Designing a minibinder against a DUF952 domain

The binder covered a surface built from loops and short stretches of helix on a DUF952 domain-containing protein from a Chloroflexota bacterium. This patch mixed exposed leucines and aromatic rings with acidic and basic side chains. The binder was a 74-residue miniprotein that approached it mainly through a four-stranded sheet. All structures and outcomes here came from computational prediction, not measurement, and real binding may differ.

Target sequence: MFHITTDADWARAQAEGAYSASTRELTLAQVGFVHCAFEEQVAGVANSFFRGVAKLVVLRISIDKLNAEVRYEDLEGGNVLFPHVYGPLNLDAVVAVMALPRGRDGTFTFTVAATS

Starting binder sequence: RNLEEKRGEYADSIRAILGLSEDAEMTSIEPVKPRRYRAVLRDRRTGWTYTVVVQLLPDGTLRPLLLRIDPPPQ

Predicted structure:
């Protein structure tokens, strides 16, 4: 499971000992959950919701290590489920921190090396 | 029906949630699920577009669930 964030939000989480943002411009306190994504959804979310952001960071999250409940929900009726974490991300559940670079055309791409 | 009667109230609440001025006019609001709405606001001054999904809570307040921010077309 993955979460798209910024350097600033990730640095704040490390200083505070837990991650409490949700998505661009919204906090966990406002939304009630942290927006996450499956691997194949990461690029689409970055390109749709994070336009104009120079540098993005992707957190790889181990669901088994999360303290908070994970729900799989379709917010808008589009028949596509996204994972949502109903509480702060405990930092020991973050198993990798990755840069999300822009390609030459200015779009984000994301693939994790095959894990088979 | 009830949504049209509440349109101004919801627009004010959404602007407050997002920290937007009255220049951000709500151009549409539509239900997407029971007590859940997608609203689009456009800032007349900057041309930025804000698409927000809000949940109407039992106490009558709106909670933001999702926000998309689009630059002006051009």
């Amino acid at each position: 499971m993955f979460h798209i964030t910024t350097d600033a939000d990730w640095a704040r989480a490390q200083a505070e000992g837990a991650y409490s943002a949700s998505t661009r411009e919204l906090t966990l306190a406002q939304v009630g959950f942290v927006h996450c994504a499956f691997e194949e959804q990461v690029a689409g979310v970055a390109n749709s919701f994070f336009r104009g952001v120079a540098k993005l960071v992707v957190l790889r999250i181990s669901i088994d290590k999360l303290n908070a409940e994970v729900r799989y929900e379709d917010l808008e009726g589009g028949n596509v489920l996204f994972p949502h974490v109903y509480g702060p991300l405990n930092l020991d559940a973050v198993v990798a921190v990755m840069a999300l670079p822009r390609g030459r055309d200015g779009t984000f791409t994301f693939t994790v090396a095959a894990t088979s | 029906r009830n949504l049209e009667e509440k349109r101004g109230e919801y627009a004010d609440s959404i602007r407050a949630i997002l920290g937007l001025s009255e220049d951000a006019e709500m151009t549409s609001i539509e239900p997407v699920k029971p007590r859940r709405y997608r609203a689009v606001l456009r800032d007349r001054r900057t041309g930025w577009t804000y698409t927000v999904v809000v949940q109407l809570l039992p106490d009558g307040t709106l909670r933001p669930l999702l926000l998309r921010i689009d630059p002006p077309p051009q």

At the start, the binder's fourth strand ran past the target's Glu25, Leu26, Gln30, His35, Phe49 and Arg51, while all four strands contributed contacts to the target's loop from Asp74 to Glu76. Each round made several swaps in the baseline, meaning the best design so far. Swapped residues always belong to the binder.

Round 1 tried Val32Glu/Leu65Ile/Leu67Phe/Ile69Phe. In the first strand, Val32 lay against target Glu76. In the fourth, Leu65 touched target Leu75 and made a backbone hydrogen bond to target His35, while Leu67 met target Glu25 and Leu26, and Ile69 met Glu25. The set was predicted to be strongly deleterious and was dropped. No reliable complex emerged, though an acid beside Glu76 and crowding by the new rings were plausible causes.

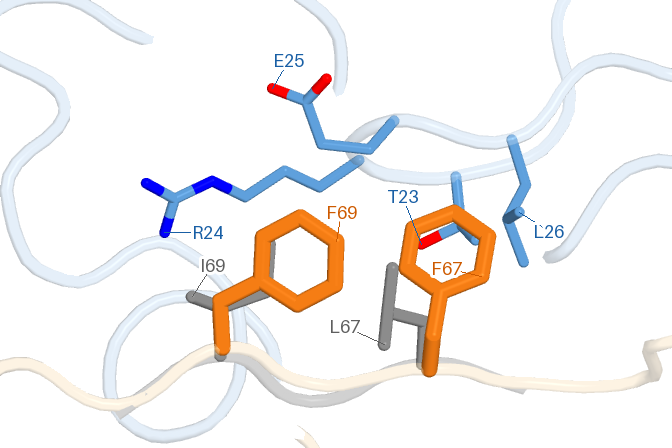
Leu67Phe and Ile69Phe, overlaid on the earlier pose near target Arg24, Glu25 and Leu26, with old side chains gray, new ones orange and target residues blue. In every panel, a dashed line is a polar contact in that particular model; the text follows the consensus of the predictions, so the two can differ.

Round 2 combined Arg38Glu/Leu67Phe, replacing the second strand's salt bridge partner for target Glu76 and the leucine beside target Glu25 and Leu26. It scored far below the baseline, and the binder could not be placed with confidence. Reversing the charge may have turned attraction into repulsion, but the phenylalanine could also have contributed.

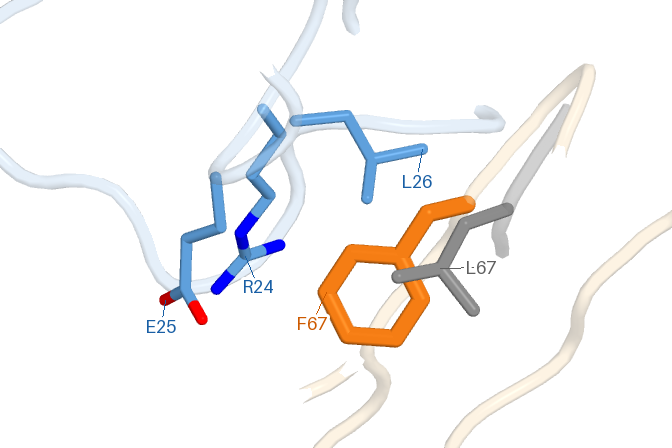
Leu67Phe beside target Arg24, Glu25 and Leu26.

Round 3 introduced Val32Tyr/Trp48Tyr/Leu66Asn/Arg68Ala. Val32 touched target Glu76, and Trp48, in the third strand, had no lasting target contact. In the fourth strand, Leu66 sat among target His35, Phe49 and Glu76, and Arg68 rested on Phe49 near target Arg51. The combination was predicted to be beneficial and became the baseline. Tyr32 hydrogen bonded to the target's Leu75 backbone, and Asn66 to Glu76 while still touching both rings. Ala68 kept the Phe49 contact without putting a positive charge near Arg51. Binder Ile69 also gained a backbone hydrogen bond to target Arg24, and Pro71 reached target Gly52. Better polar pairing and less repulsion probably helped, though no swap was isolated.

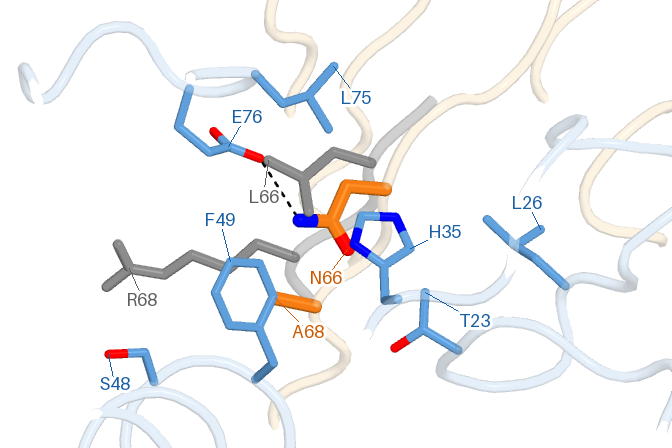
Leu66Asn and Arg68Ala near target His35, Phe49 and Glu76.

Round 4 tested Tyr32Gln/Arg38Gln/Asn66Ile/Leu67Ile. Tyr32 bonded to the target's Leu75 backbone, Arg38 and Asn66 both engaged target Glu76, and Leu67 touched target Arg24 and Leu26. Predicted to be harmful, these swaps were discarded. Gln32 only grazed Leu75, Gln38 made no stable contact, Ile66 kept the rings but lost Glu76, and Ile67 lost Arg24. The weakened hold on the Glu76 loop was a likely cause.

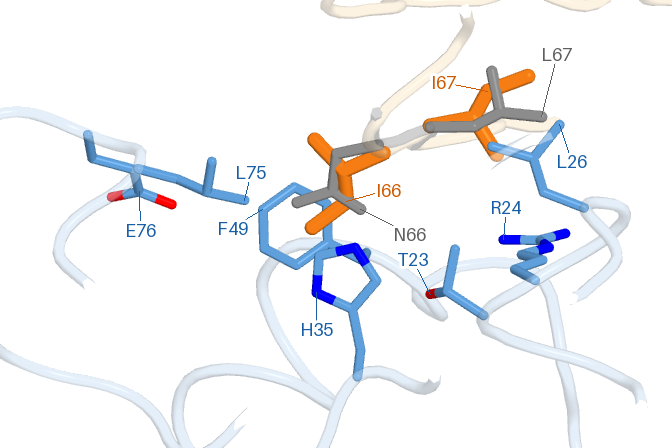
Asn66Ile and Leu67Ile near target Arg24, Leu26, His35, Phe49 and Glu76.

In round 5, Ile17Glu/Pro71Ala changed a first-helix residue that brushed target Gln30 and the loop proline lying on target Gly52. The variant scored below the baseline. Glu17 made a backbone hydrogen bond to Gln30, but binder Pro64 lost that residue and Ala71 lost Gly52. Proline's rigid ring may have suited the exposed backbone of a glycine better than alanine did.

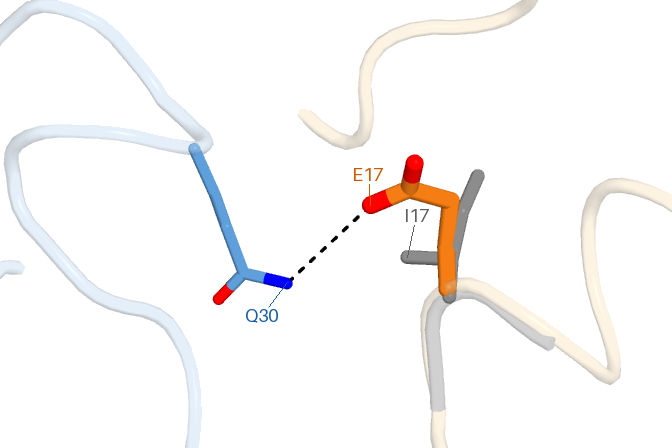
Ile17Glu beside target Gln30.

Round 6 made Arg36Glu/Arg38Ala/Pro64Glu/Ile69Leu. The second-strand arginines bonded to the target's Leu75 backbone and Glu76 side chain, respectively. Pro64 lay on target Leu26 and Gln30, and Ile69 held target Arg24. The changes were predicted to be very harmful, leaving no dependable model of the complex. Removing positive charge and adding acids probably suited the acidic loop poorly.

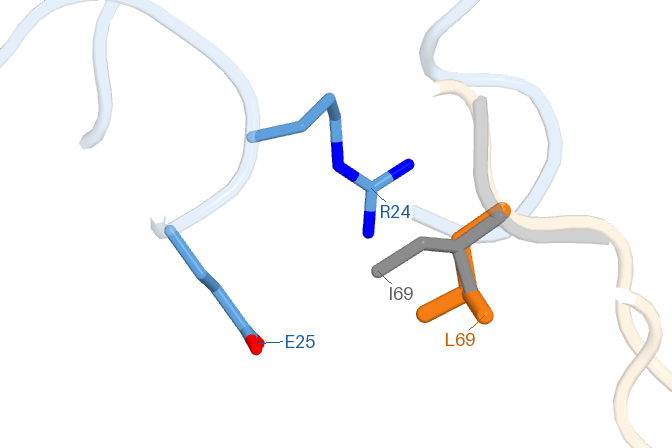
Ile69Leu overlaid on the earlier pose beside target Arg24 and Glu25.

Round 7 paired Val53Lys/Ile69Met. Val53, in the third strand, was only just in reach of target Glu76, and Ile69 touched and hydrogen bonded to target Arg24. The pair was predicted to be deleterious. Lys53 bonded to the Glu76 backbone, and Met69 kept Arg24 while adding target Glu25. However, binder Arg38 lost its salt bridge, Lys33 its bond to target Asp74, and Leu67 its contact with Arg24. The lysine may have competed with Arg38, so a new bond need not mean a net gain.

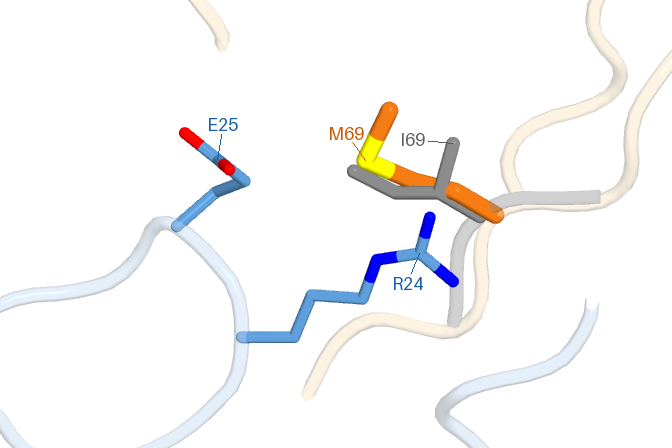
Ile69Met beside target Arg24 and Glu25.

Round 8 applied Arg36Ile/Leu65Tyr/Leu67Tyr/Pro71Asp. Arg36 and Leu65 both met target Leu75, with Leu65 also bonded to target His35. Leu67 touched target Arg24 and Leu26, and Pro71 touched target Gly52. This design scored far below the baseline, and its placement was too uncertain to read contacts from. The tyrosines may have been too bulky for the middle of the interface.

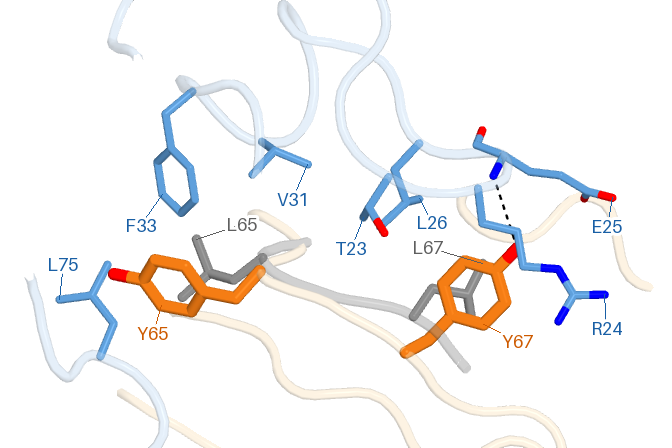
Leu65Tyr and Leu67Tyr near target Arg24, Leu26, Phe33 and Leu75.

Round 9 tried Lys33Ala/Asn66Gln. Lys33, in the first strand, bonded to the target's Asp74 backbone, and Asn66 bonded to target Glu76 beside His35 and Phe49. The prediction was that the pair was harmful. Both hydrogen bonds disappeared, although Gln66 still touched the rings. Glutamine carries the same amide as asparagine, so its extra carbon may have put that group out of position.

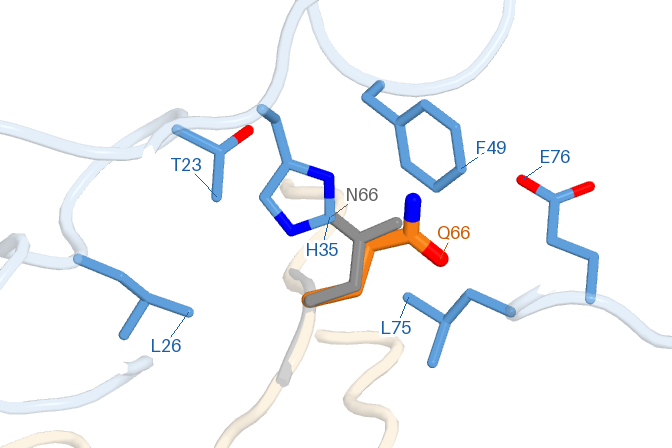
Asn66Gln near target His35, Phe49 and Glu76.

Round 10 brought Thr46Asp/Thr61Arg/Asn66Leu/Ala68Pro. Neither threonine, one in a loop and one in the fourth strand, held the target. Asn66 engaged target His35, Phe49 and Glu76, and Ala68 touched Phe49. A strongly deleterious effect was predicted, with no trustworthy bound arrangement. Leucine cannot hydrogen bond through its side chain, and proline, lacking a backbone NH, may have distorted the strand.

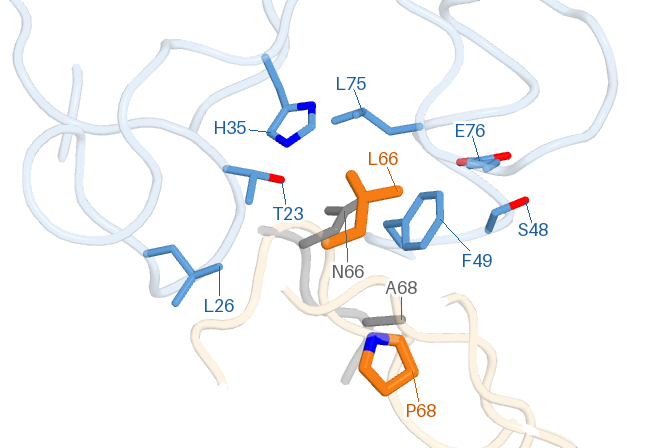
Asn66Leu and Ala68Pro near target His35, Phe49 and Glu76.

Round 11 made Pro31Gln/Tyr50His, at first- and third-strand positions with no consistent target contact. The variant scored above the baseline and replaced it. Neither new residue engaged the target either. Binder Val53 and Asn66 settled against target Glu76, Arg38 traded its salt bridge for a bond to the Glu76 backbone, and Leu65 lost target Leu75. A small adjustment of the sheet was possible, but the contacts did not clearly explain the gain.

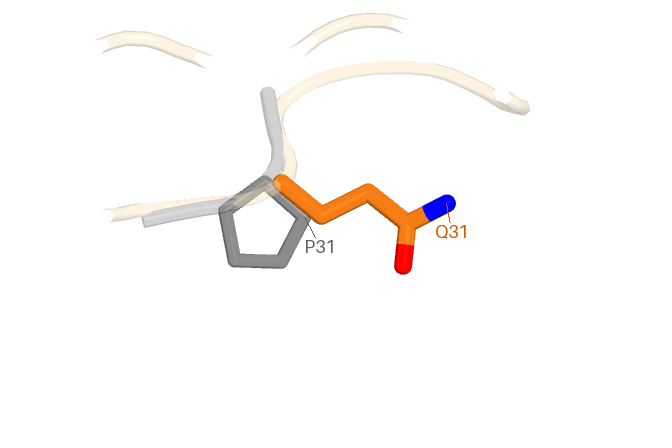
Pro31Gln, with no target residue close enough to be drawn.

Round 12 rewrote the fourth strand with Asn66Arg/Leu67Tyr/Ile69Asp/Asp70Gln. Asn66 met target His35, Phe49 and Glu76, Leu67 met target Arg24 and Leu26, Ile69 held the Arg24 backbone, and Asp70 formed a salt bridge with target Arg51. The result was predicted to be highly deleterious. Arg66 nevertheless bonded to target Thr23, His35 and Glu76, Tyr67 added target Glu25, and Asp69 formed a salt bridge with Arg24. The backbone bond at position 69, the Arg51 bridge and binder Pro71's contact with target Gly52 all vanished. Anchoring this end of the strand may have mattered more than the added contacts.

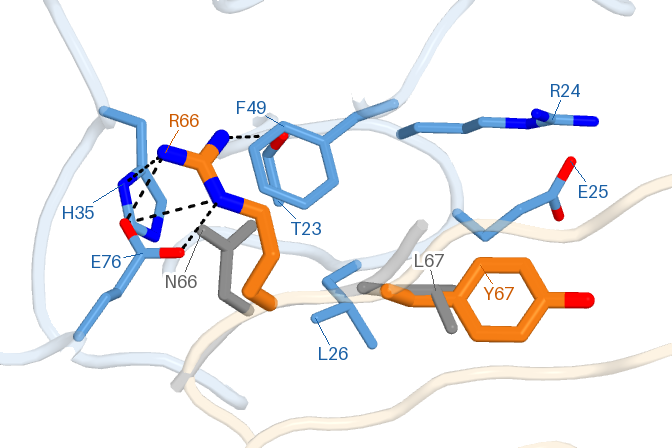
Asn66Arg and Leu67Tyr near target Thr23, Arg24, Leu26, His35 and Glu76.

Round 13 tested Lys6Arg/Lys33His. Lys6, in the first helix, did not engage the target, and Lys33 by now only skimmed target Asp74 and Gly77. The swaps were predicted to be helpful and were carried forward. Neither new side chain made a lasting contact, so the interface offered no explanation, but it did appear able to do without Lys33.

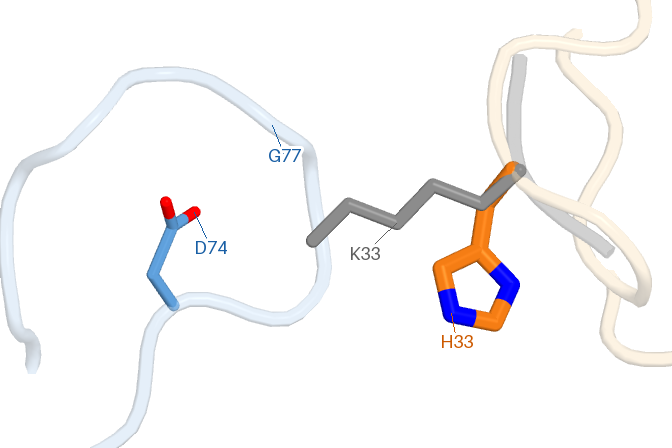
Lys33His near target Asp74 and Gly77.

Round 14 introduced Val53Thr/Asn66Thr. Both old residues touched target Glu76, with Asn66 also bonding to it and meeting target His35 and Phe49. The design scored below the baseline. Thr53 lost Glu76, and Thr66 lost both His35 and the hydrogen bond. Threonine was perhaps too short to do asparagine's job.

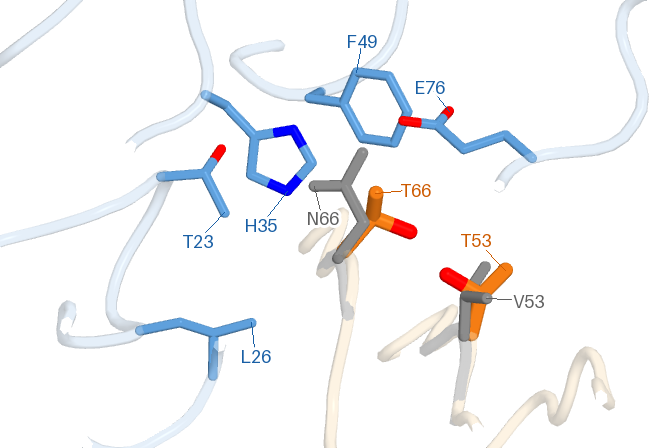
Asn66Thr and Val53Thr near target His35, Phe49 and Glu76.

Round 15 used Ile17Leu/Arg63Leu. Ile17 lightly touched target Gln30, as did fourth-strand Arg63, which also grazed target Val31. The pair was predicted to be severely harmful, and no convincing complex formed. Such marginal contacts did not account for this, and the binder's own fold may have been disturbed.

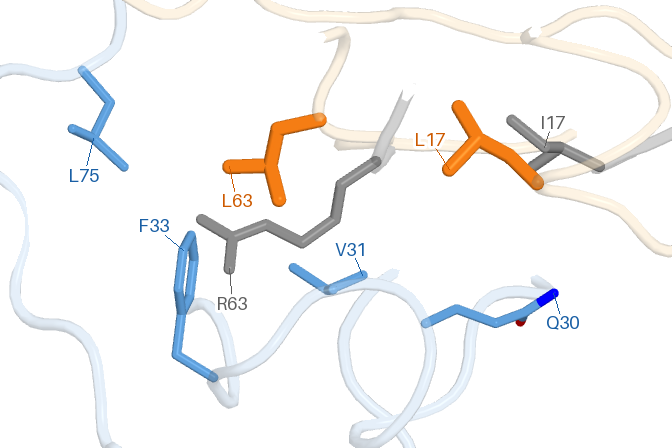
Arg63Leu and Ile17Leu near target Gln30 and Val31.

Round 16 combined Arg36His/Ala68Lys, at residues resting on target Leu75 and Phe49, respectively. It scored far below the baseline. His36 hardly reached Leu75, Lys68 touched target Ser48 and Phe49, and binder Leu67 lost target Arg24. Returning a long, positive side chain to the neighborhood of target Arg51 may have been costly, as may the shorter reach at position 36.

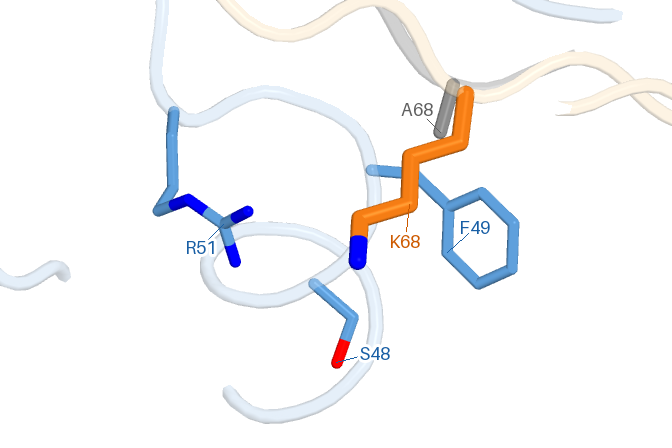
Ala68Lys near target Ser48, Phe49 and Arg51.

Round 17 tried Ile69Met/Asp70Ser. Ile69 bonded to the target's Arg24 backbone and touched Arg24 and Glu25, while Asp70 paired with target Arg51. These swaps were predicted to be deleterious and were not kept. Met69 retained Arg24 but lost Glu25, and Ser70 scarcely reached Arg51. Losing the salt bridge was a likely cost, though methionine may have shared the blame.

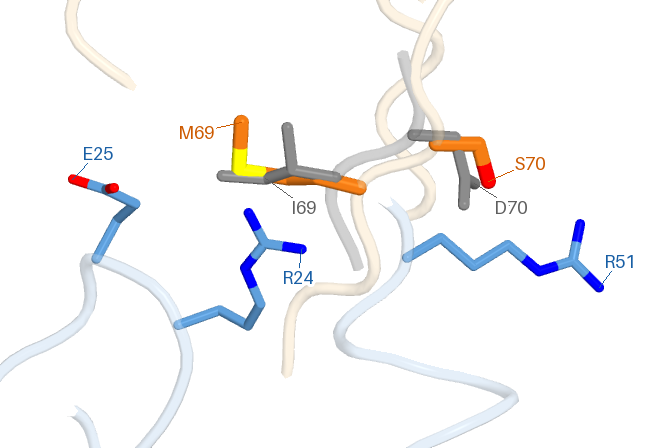
Ile69Met and Asp70Ser near target Arg24, Glu25 and Arg51.

The best design overall came from round 13 and carried Lys6Arg/Pro31Gln/Val32Tyr/Lys33His/Trp48Tyr/Tyr50His/Leu66Asn/Arg68Ala. It scored far above the starting binder, with a confidently predicted interface.

Final binder sequence: RNLEERRGEYADSIRAILGLSEDAEMTSIEQYHPRRYRAVLRDRRTGYTHTVVVQLLPDGTLRPLNLAIDPPPQ

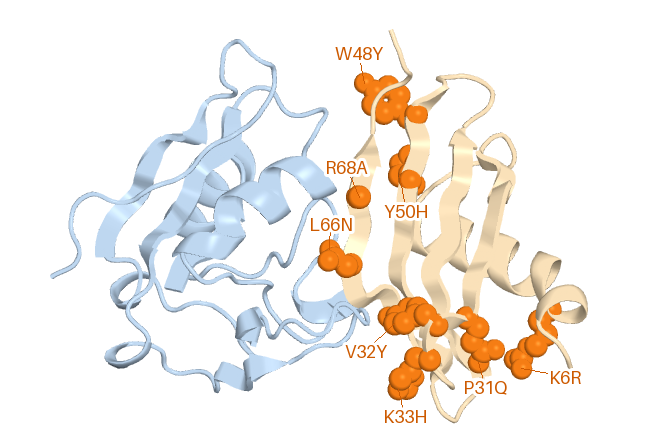
The final complex, with the target pale blue, the binder pale orange and side chains that differ from the start as orange spheres.

Against this target, the predictions favored a fourth strand held by backbone hydrogen bonds from binder Leu65 to target His35 and from Ile69 to target Arg24. Along it, they favored compact nonpolar residues: Pro64 and Leu67 against target Leu26, Ala68 against target Phe49, and Pro71 against target Gly52. Position 66 did best with asparagine, a short amide able to touch target His35 and Phe49 while bonding to Glu76, and position 70 with an acid facing target Arg51. Around the target's Leu75 and Glu76, the preferred binder residues were Tyr32, offering a ring and a hydrogen bond, the long, basic Arg36 and Arg38, and the small, nonpolar Val53.

The predictions disfavored designs with acids facing the Glu76 loop, aromatic rings at binder positions 65, 67 or 69, a positive charge or proline at 68, or no acid at 70. Because swaps always came in groups, these preferences remain inferences about individual positions.